Mutating a minibinder against an archaeal probable inosine/xanthosine triphosphatase

The target was a probable inosine/xanthosine triphosphatase from Archaea: MEVAVGSENPVKVNAAGAVFKKAFPTADVSVFGVSVQSGVPEQPLEADVAHGARNRALAAIGARGSDYGVGIEAGIIFEPHMNEHIDVQYCCVIDKTGHATWGIGPGFCYPPEVLRQVNDGRTVGEAMSDISQENRIGSRGGAIGYLSKGLMDRIALTEQAVTMALIPRIRSELYSAAPKRRATC

The starting minibinder was: SEKERKEAIAYILRLLINKNKNIIAYNKQGLRKREKEGAKKGDKEDISLRKKIEEAEKIIAILEKLLAAV

In silico complex, binder last:
């Protein structure tokens, strides 16, 4: 089982590898990262988070015909009922048949200063670097590690997104049995 | 009910405000990228990005006044 991740970021590659090995314990899992273009802005917002994840998965599986392509994209969505902006990671897993399965990792809110800088055209990474420079340890776990004071780290957060995207493949007998019904197209 | 109508109006106003904030954020990301790539300040593209930001800022100001009145 060869798994291509649409990023060379070690956090994304290692998270995907750990989850695939746990999800398919009898398979010989080989995971590698591929540098790809996301096709979305550097700090994705709303629908572009999903677009980036899909684009990364498609580019990754196409690089050398792997069994799976994995795309992971972090960004911000707005929840209007809460009046809050939520950090999310979208994960897209594509197989050789072109079938995509999706997951969304746990969400959390950013401080107002982070959101102000994002609205000013900066990335979350840039804003967090500014905030955490007064606390030299804050940048090691990414935004989640710093903001949670170590309750959660970036690898664990990313693994959750990958896990969610694999659920339909872990219990494929339950997901593939339902007949599709197209509205009269 | 009056409460449900006010909540629906606030919901729509928050969505529209957020949409315009995203327009600003994306056009500012574009300006920063052009600056890093050495693009000429004040060319047609630079003016277009800045105009979209200004228009979105004006729209947000109106929407925020409407939301405060809900």
């Amino acid at each position: 089982m060869e798994v291509a991740v649409g990023s060379e970021n070690p956090v994304k590659v290692n998270a995907a590898g750990a989850v695939f090995k746990k999800a398919f314990p009898t398979a010989d899992v080989s995971v590698f990262g591929v540098s790809v273009q996301s096709g979305v802005p550097e700090q994705p917002l709303e629908a572009d988070v999903a677009h980036g994840a899909r684009n990364r998965a498609l580019a990754a599986i196409g690089a050398r015909g792997s069994d799976y392509g994995v795309g992971i994209e972090a960004g911000i969505i707005f929840e209007p009922h809460m009046n809050e902006h939520i950090d999310v990671q979208y994960c897209c897993v594509i197989d050789k048949t072109g079938h995509a399965t999706w997951g969304i990792g746990p969400g959390f809110c950013y401080p107002p200063e982070v959101l102000r800088q994002v609205n000013d055209g900066r990335t979350v990474g840039e804003a967090m670097s500014d905030i955490s420079q007064e606390n030299r340890i804050g940048s090691r776990g990414g935004a989640i590690g710093y903001l949670s004071k170590g309750l959660m780290d970036r690898i664990a957060l990313t693994e959750q997104a990958v896990t969610m995207a694999l659920i339909p493949r872990i219990r494929s007998e339950l997901y593939s049995a339902a007949p599709k019904r197209r509205a009269t197209c | 009910s009056e409460k449900e109508r006010k909540e629906a109006i606030a919901y729509i106003l928050r969505l529209l405000i957020n949409k315009n904030k995203n327009i600003i954020a994306y056009n500012k990301q574009g300006l920063r990228k052009r600056e890093k790539e050495g693009a000429k300040k004040g060319d047609k593209e630079d003016i277009s990005l800045r105009k979209k930001i200004e228009e979105a800022e004006k729209i947000i100001a109106i929407l925020e006044k409407l939301l405060a009145a809900v």

All structures and binding outcomes here were computed, not measured.

In trial 1, mutating the binder by p.Leu15Lys + p.Lys36Arg was predicted to make it bind more strongly. Lys15 rested against target Pro80, as leucine had. Lys36 had only grazed target Glu126, whereas Arg36 formed a salt bridge with target Glu42. That new charge pair was a plausible source of the gain, although neither mutation was tested alone. Both were carried forward into the running best.

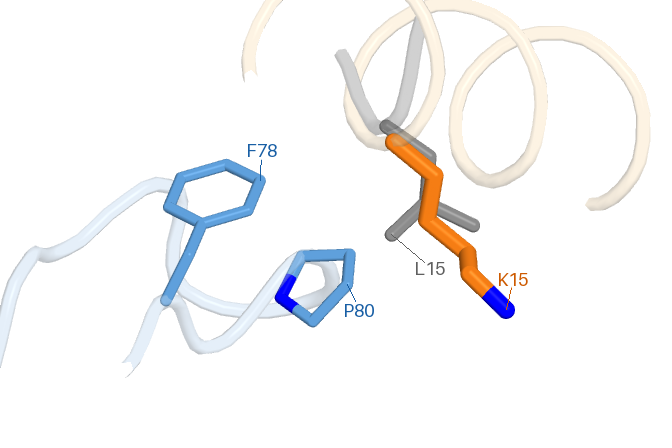
The p.Leu15Lys mutation, with the old side chain in gray, the new one in orange, and target Phe78 and Pro80 in blue. Dashes in these pictures mark polar contacts in a single prediction; the discussion ignores those that don't recur across predictions.

In trial 2, p.Lys21Gln + p.Asn22Thr + p.Asn27Ser appeared beneficial to predicted binding. Lys21 had brushed target Asn119, and Gln21 brushed target His85 as well. Thr22 lay against target Leu45, like the asparagine before it, and position 27 made no lasting contact in either form. Threonine's methyl group may have suited a neighboring leucine, but these similar contacts did not explain the gain. All three mutations joined the running best.

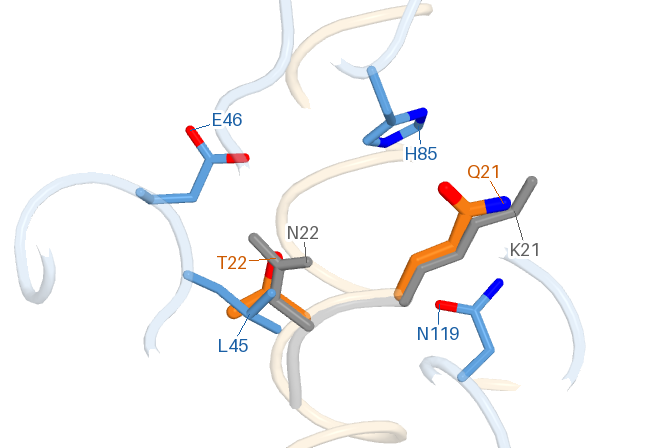
The p.Asn22Thr and p.Lys21Gln mutations beside target Leu45, Glu46, His85 and Asn119.

With p.Thr22Asn + p.Gln29Arg in trial 3, the computed affinity fell sharply. The restored Asn22 still met target Leu45. Arg29 kept contact with target Gly121 but lost glutamine's packing and backbone hydrogen bond with target Gln43. Its neighbors changed too: binder Arg32 traded its bonds to target Gly121 and Glu126 for bonds to Asp120, and binder Arg36 lost target Glu42. Another arginine on the same helix face may have crowded or repelled those two. The variant was dropped.

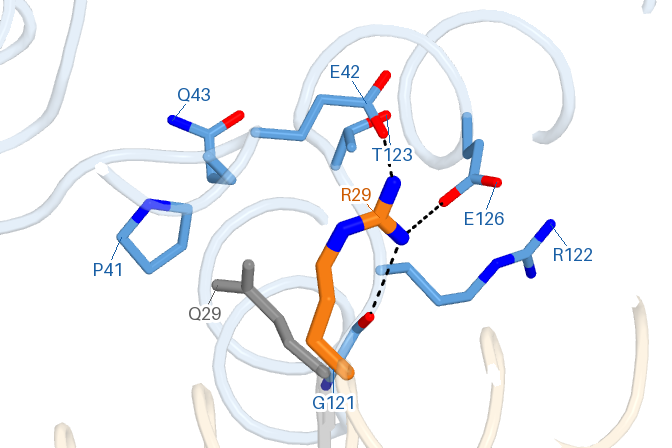
The p.Gln29Arg mutation among target Glu42, Gln43, Gly121 and Glu126.

With p.Arg14Tyr + p.Thr22Leu + p.Arg36Gln in trial 4, the modelled binder held the target far less firmly. Tyr14 preserved packing against target Phe78 and Asn83, but not the hydrogen bond that Arg14 made to the target's Pro80 backbone in the running best. Leu22 touched target Glu46 in addition to Leu45. Neutral Gln36 gave up the salt bridge to target Glu42 and only skimmed Glu126, a likely contributor to the loss. None of the three was kept.

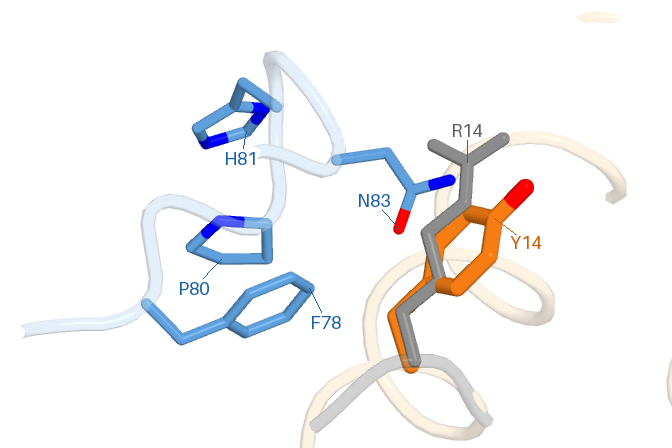
The p.Arg14Tyr mutation near target Phe78, Pro80, His81 and Asn83.

The p.Arg14Asp + p.Tyr26His + p.Lys28Arg variant of trial 5 was expected to bind much less strongly, and was discarded. Short, acidic Asp14 retained none of arginine's contacts. His26 kept tyrosine's packing against target Pro41 and Leu45 and its hydrogen bond to the Leu45 backbone, but lost both packing and hydrogen bonding with target Asp48. Arg28 maintained the salt bridge to target Asp120 and added a bond to the target's Asn119 backbone, which evidently did not offset the losses.

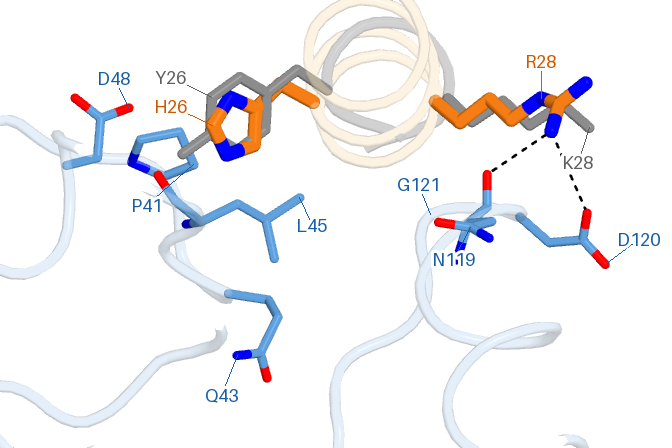
The p.Tyr26His and p.Lys28Arg mutations with target Pro41, Leu45, Asp48, Asn119 and Asp120.

In trial 6, p.Arg14Lys + p.Ala39Glu yielded a binder predicted to grip about as firmly as the running best, which stayed in place. Lys14 still leaned on target Phe78, though without arginine's contact with target Asn83 or its bond to the Pro80 backbone. Binder position 39, in a loop, had no stable contact before or after. Those two lost interactions therefore seemed dispensable, at least with a long, basic side chain remaining.

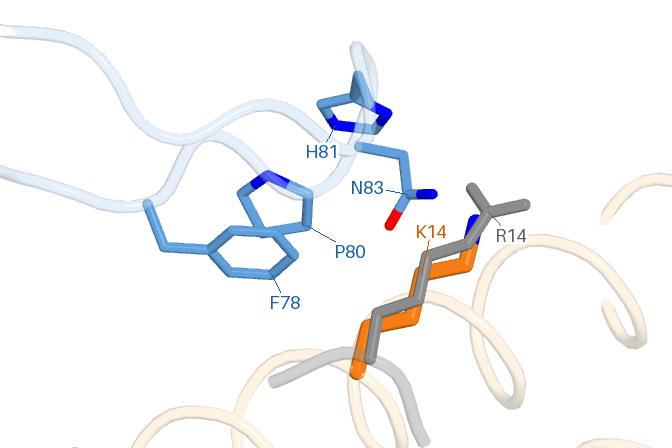
The p.Arg14Lys mutation beside target Phe78, Pro80, His81 and Asn83.

When the binder was mutated by p.Arg14Phe + p.Tyr26Arg in trial 7, it was predicted to bind less strongly. Phe14 stayed against target Phe78 and Asn83 but could not hydrogen bond to Pro80. Arg26 kept the bond to the target's Leu45 backbone and formed a salt bridge with Asp48, yet lost the ring's packing against target Pro41, Leu45 and Asp48. A complementary charge may have been an incomplete substitute for that fit. Neither mutation was retained.

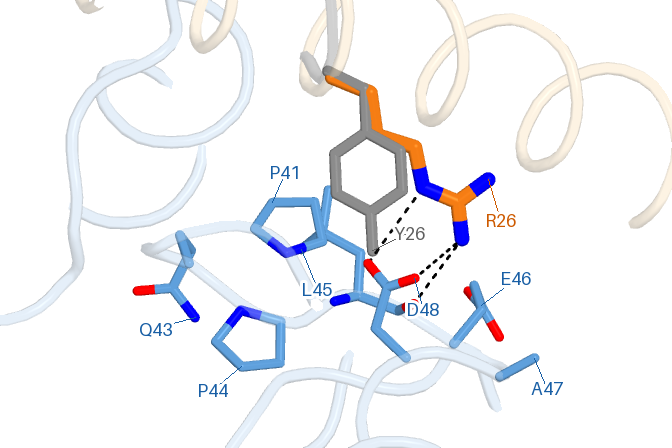
The p.Tyr26Arg mutation with target Pro41, Leu45 and Asp48.

In trial 8, p.Tyr11His + p.Tyr26Gln + p.Lys28Gln appeared highly detrimental to predicted binding. His11 covered target Pro80 and His81 as tyrosine had, although binder Arg14 lost its bond to that proline's backbone. Of tyrosine's interactions, Gln26 preserved only the hydrogen bond to target Asp48. Gln28 still touched target Asp120 but lacked the charge for a salt bridge. Ring packing and charge pairing vanished together, so their costs could not be separated. The running best was unchanged.

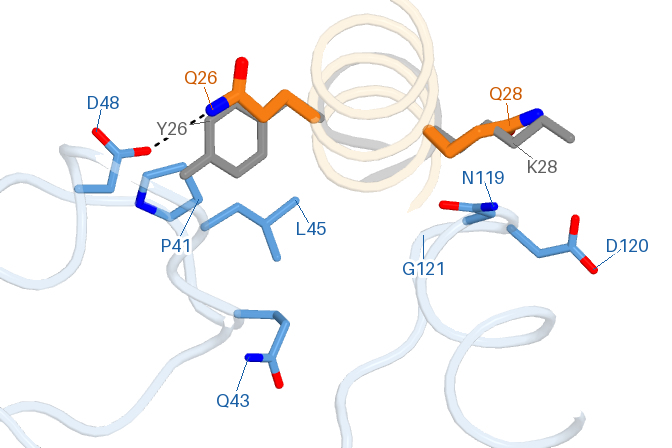
The p.Tyr26Gln and p.Lys28Gln mutations near target Pro41, Leu45, Asp48 and Asp120.

With p.Arg14Val + p.Lys15Tyr + p.Lys28Ser in trial 9, the predicted affinity fell steeply, and the variant was set aside. Val14 reached only target Phe78, Tyr15 lost lysine's contact with target Pro80, and Ser28 touched target Asp120 without a salt bridge. Each mutation removed a long, positive side chain, so lost reach and lost attraction to this acidic site may both have mattered.

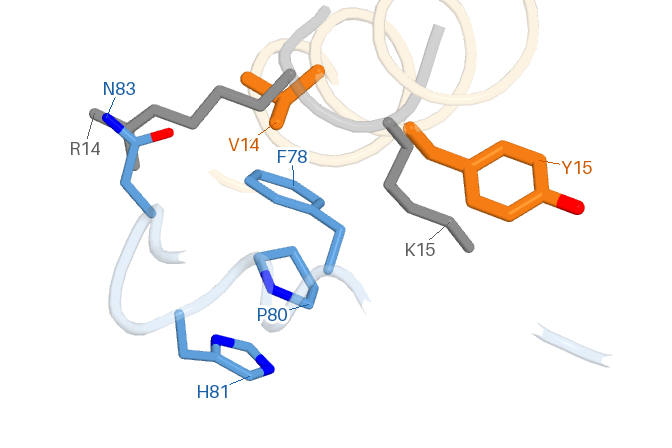
The p.Arg14Val and p.Lys15Tyr mutations beside target Phe78, Pro80, His81 and Asn83.

With p.Asn18Tyr + p.Tyr26Arg + p.Gln29Asp in trial 10, the binder was computed to hold the target much less firmly. Asn18 had hydrogen bonded to target Glu46 and His85 while resting on Phe78, and Tyr26 and Gln29 had both bonded to the target's backbone. The variant could not be placed reliably on the target, so its contacts were unknown and no single mutation could be blamed. It was not carried forward.

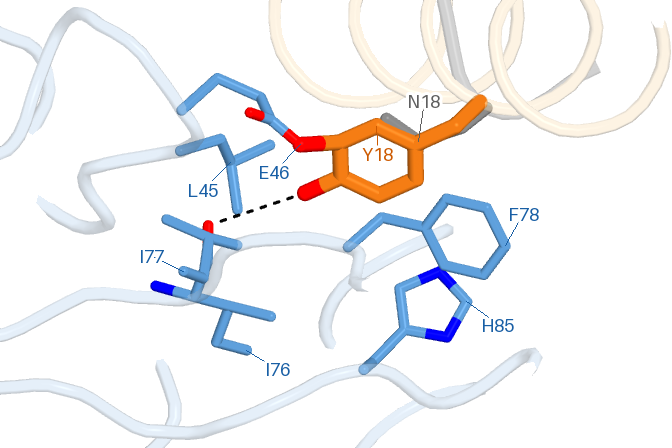
The p.Asn18Tyr mutation with target Glu46, Phe78 and His85.

The p.Ile24Arg + p.Tyr26Arg + p.Arg32Ile variant of trial 11 was expected to bind less strongly, and was not kept. Position 24 only grazed target Asn119 with either side chain. Arg26 again exchanged ring packing for a salt bridge to target Asp48. Ile32 still touched target Gly121 but lost the hydrogen bond to its backbone, the contact with target Arg122 and the salt bridge to target Glu126. Any relief of repulsion from Arg122 was apparently too small to compensate.

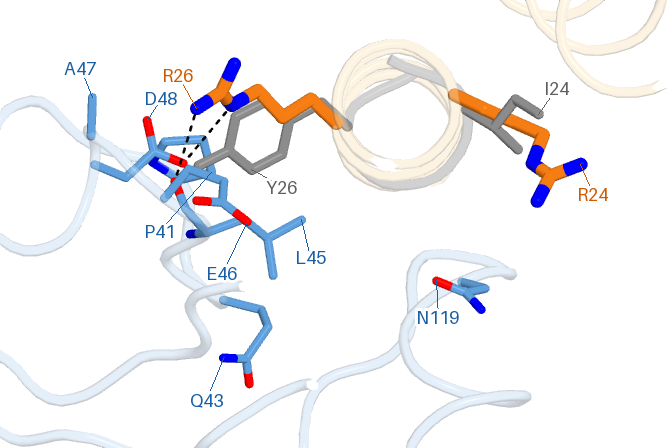
The p.Tyr26Arg and p.Ile24Arg mutations near target Pro41, Leu45, Asp48 and Asn119.

In trial 12, p.Gln29Arg + p.Lys52Ala yielded a binder with a weaker predicted grip than the running best. Position 52, on the binder's second helix, had no persistent target contact either way. Arg29 left target Gln43, this time forming salt bridges with target Glu42 and Glu126 and a bond to the Gly121 backbone. However, binder Arg32 and Arg36 lost those very interactions, with Arg32 turning to target Asp120. The new arginine thus seemed mainly to take over its neighbors' partners. Both mutations were dropped.

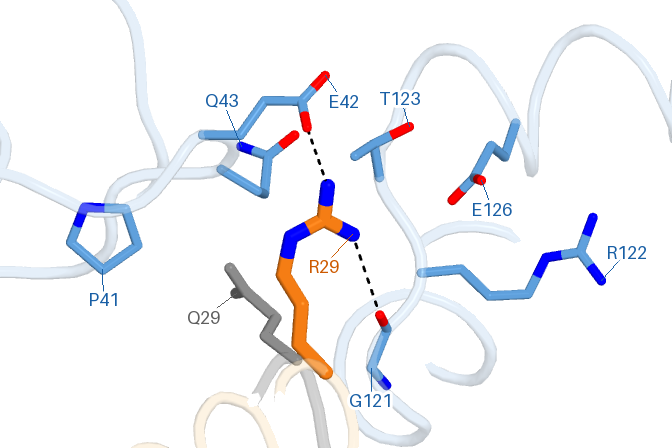
The p.Gln29Arg mutation beside target Glu42, Gln43, Gly121 and Glu126.

Mutated by p.Asn18His + p.Ile24Val + p.Gln29Asn in trial 13, the binder was predicted to bind far less strongly. His18 preserved the hydrogen bonds to target Glu46 and His85, and Val24, like isoleucine, skimmed target Asn119. The shorter Asn29 let go of target Gln43 and bonded to target Glu42 and the Gly121 backbone, while binder Arg32 lost its own bond to that backbone. This echoed the Arg29 variants, although the bulkier His18 could also have contributed. The running best stood.

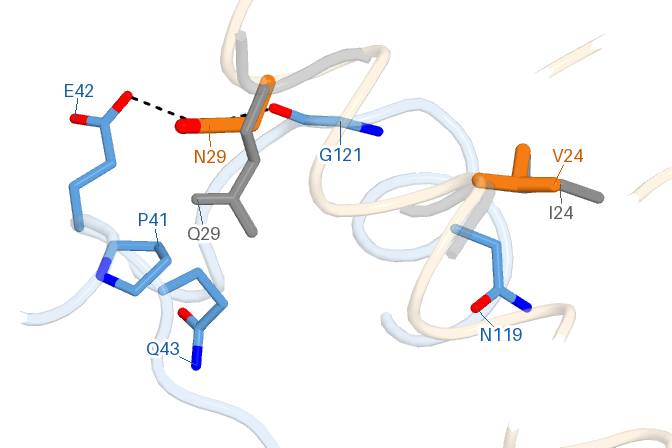
The p.Gln29Asn and p.Ile24Val mutations with target Glu42, Gln43, Asn119 and Gly121.

In trial 14, p.Arg14Lys + p.Tyr26Glu + p.Arg36Val appeared severely detrimental to modelled binding, and the set was discarded. Lys14 kept only target Phe78, as in trial 6, where it had been tolerated, so the other mutations were likelier causes. Glu26 lost all of tyrosine's interactions and placed a negative charge near target Asp48. Small, nonpolar Val36 gave up the salt bridge to target Glu42 and found no other partner.

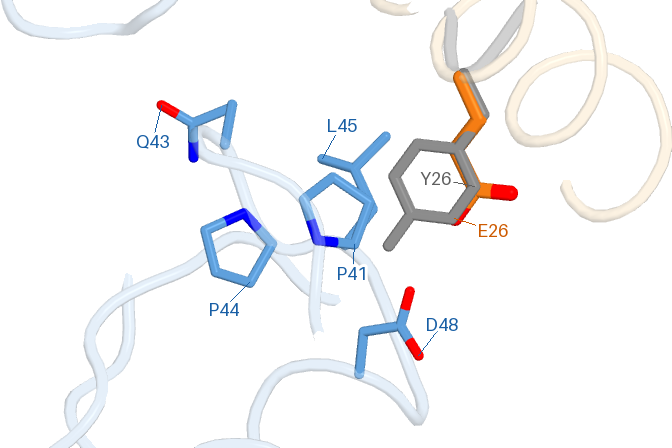
The p.Tyr26Glu mutation near target Pro41, Leu45 and Asp48.

With p.Tyr26Phe + p.Arg36Pro in trial 15, the computed affinity fell greatly. No dependable binding arrangement emerged, so only general chemistry offered an explanation. Phe26 lacked the hydroxyl with which tyrosine could bond to target Asp48 and the Leu45 backbone. Pro36 could not form a salt bridge with target Glu42 and, having no backbone amide hydrogen, may have disturbed the helix. Neither was adopted.

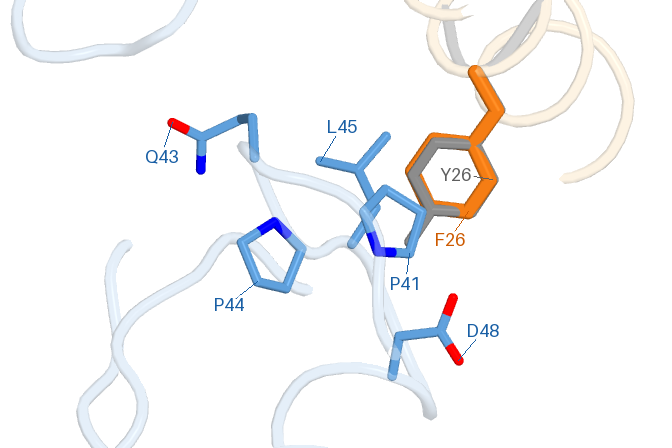
The p.Tyr26Phe mutation, with the variant laid onto the earlier design's pose, beside target Pro41, Leu45 and Asp48.

With p.Tyr11Phe + p.Lys15Arg in trial 16, the modelled binder held the target about as firmly as the running best, and did not replace it. Phe11 kept the ring contacts with target Pro80 and His81, suggesting that this tyrosine's hydroxyl mattered little. Arg15 rested on target Pro80 as lysine had. Binder Arg14 lost its bond to the target's Pro80 backbone, with no evident cost.

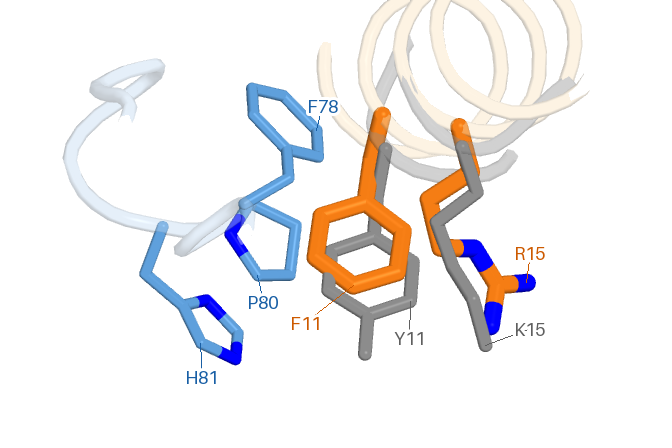
The p.Tyr11Phe and p.Lys15Arg mutations with target Phe78, Pro80 and His81.

The overall best design came from trial 2, carried p.Leu15Lys + p.Lys21Gln + p.Asn22Thr + p.Asn27Ser + p.Lys36Arg, and had a confidently modelled interface with far better predicted binding than the start: SEKERKEAIAYILRKLINKNQTIIAYSKQGLRKREREGAKKGDKEDISLRKKIEEAEKIIAILEKLLAAV

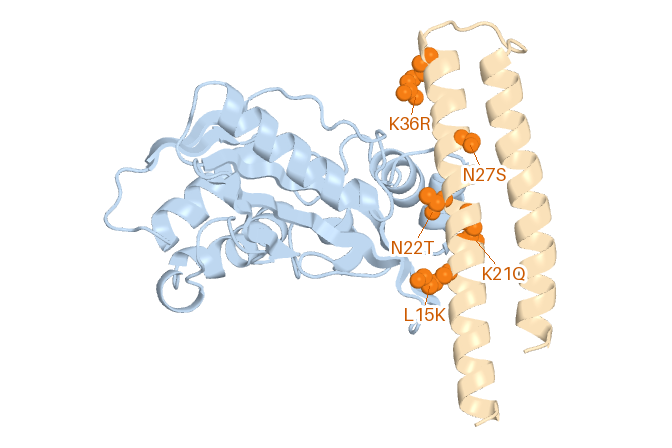
The whole final complex, with the target in pale blue, the binder in pale orange, and side chains that differ from the start as orange spheres.

The predictions favored an interface carried by the binder's first helix, though the value of each position was inferred from combined mutations. At its center, they preferred Tyr26, whose ring met target Pro41 and Leu45 and whose hydroxyl could bond to Asp48 and the Leu45 backbone, and Gln29, a neutral amide that reached the target's Gln43 backbone. Basic Lys28, Arg32 and Arg36 paired with target Asp120, Glu126 and Glu42, respectively. Compact, polar Asn18 bonded to target Glu46 and His85, and small Thr22 sat against target Leu45. Around target Phe78, Pro80 and His81 there was more latitude, with tyrosine or phenylalanine accepted at binder position 11 and arginine or lysine at 14 and 15. The predictions disfavored variants that replaced Tyr26 or Gln29, removed the salt bridges, put an acid at binder position 14 or 26, or added an arginine that competed for its neighbors' partners.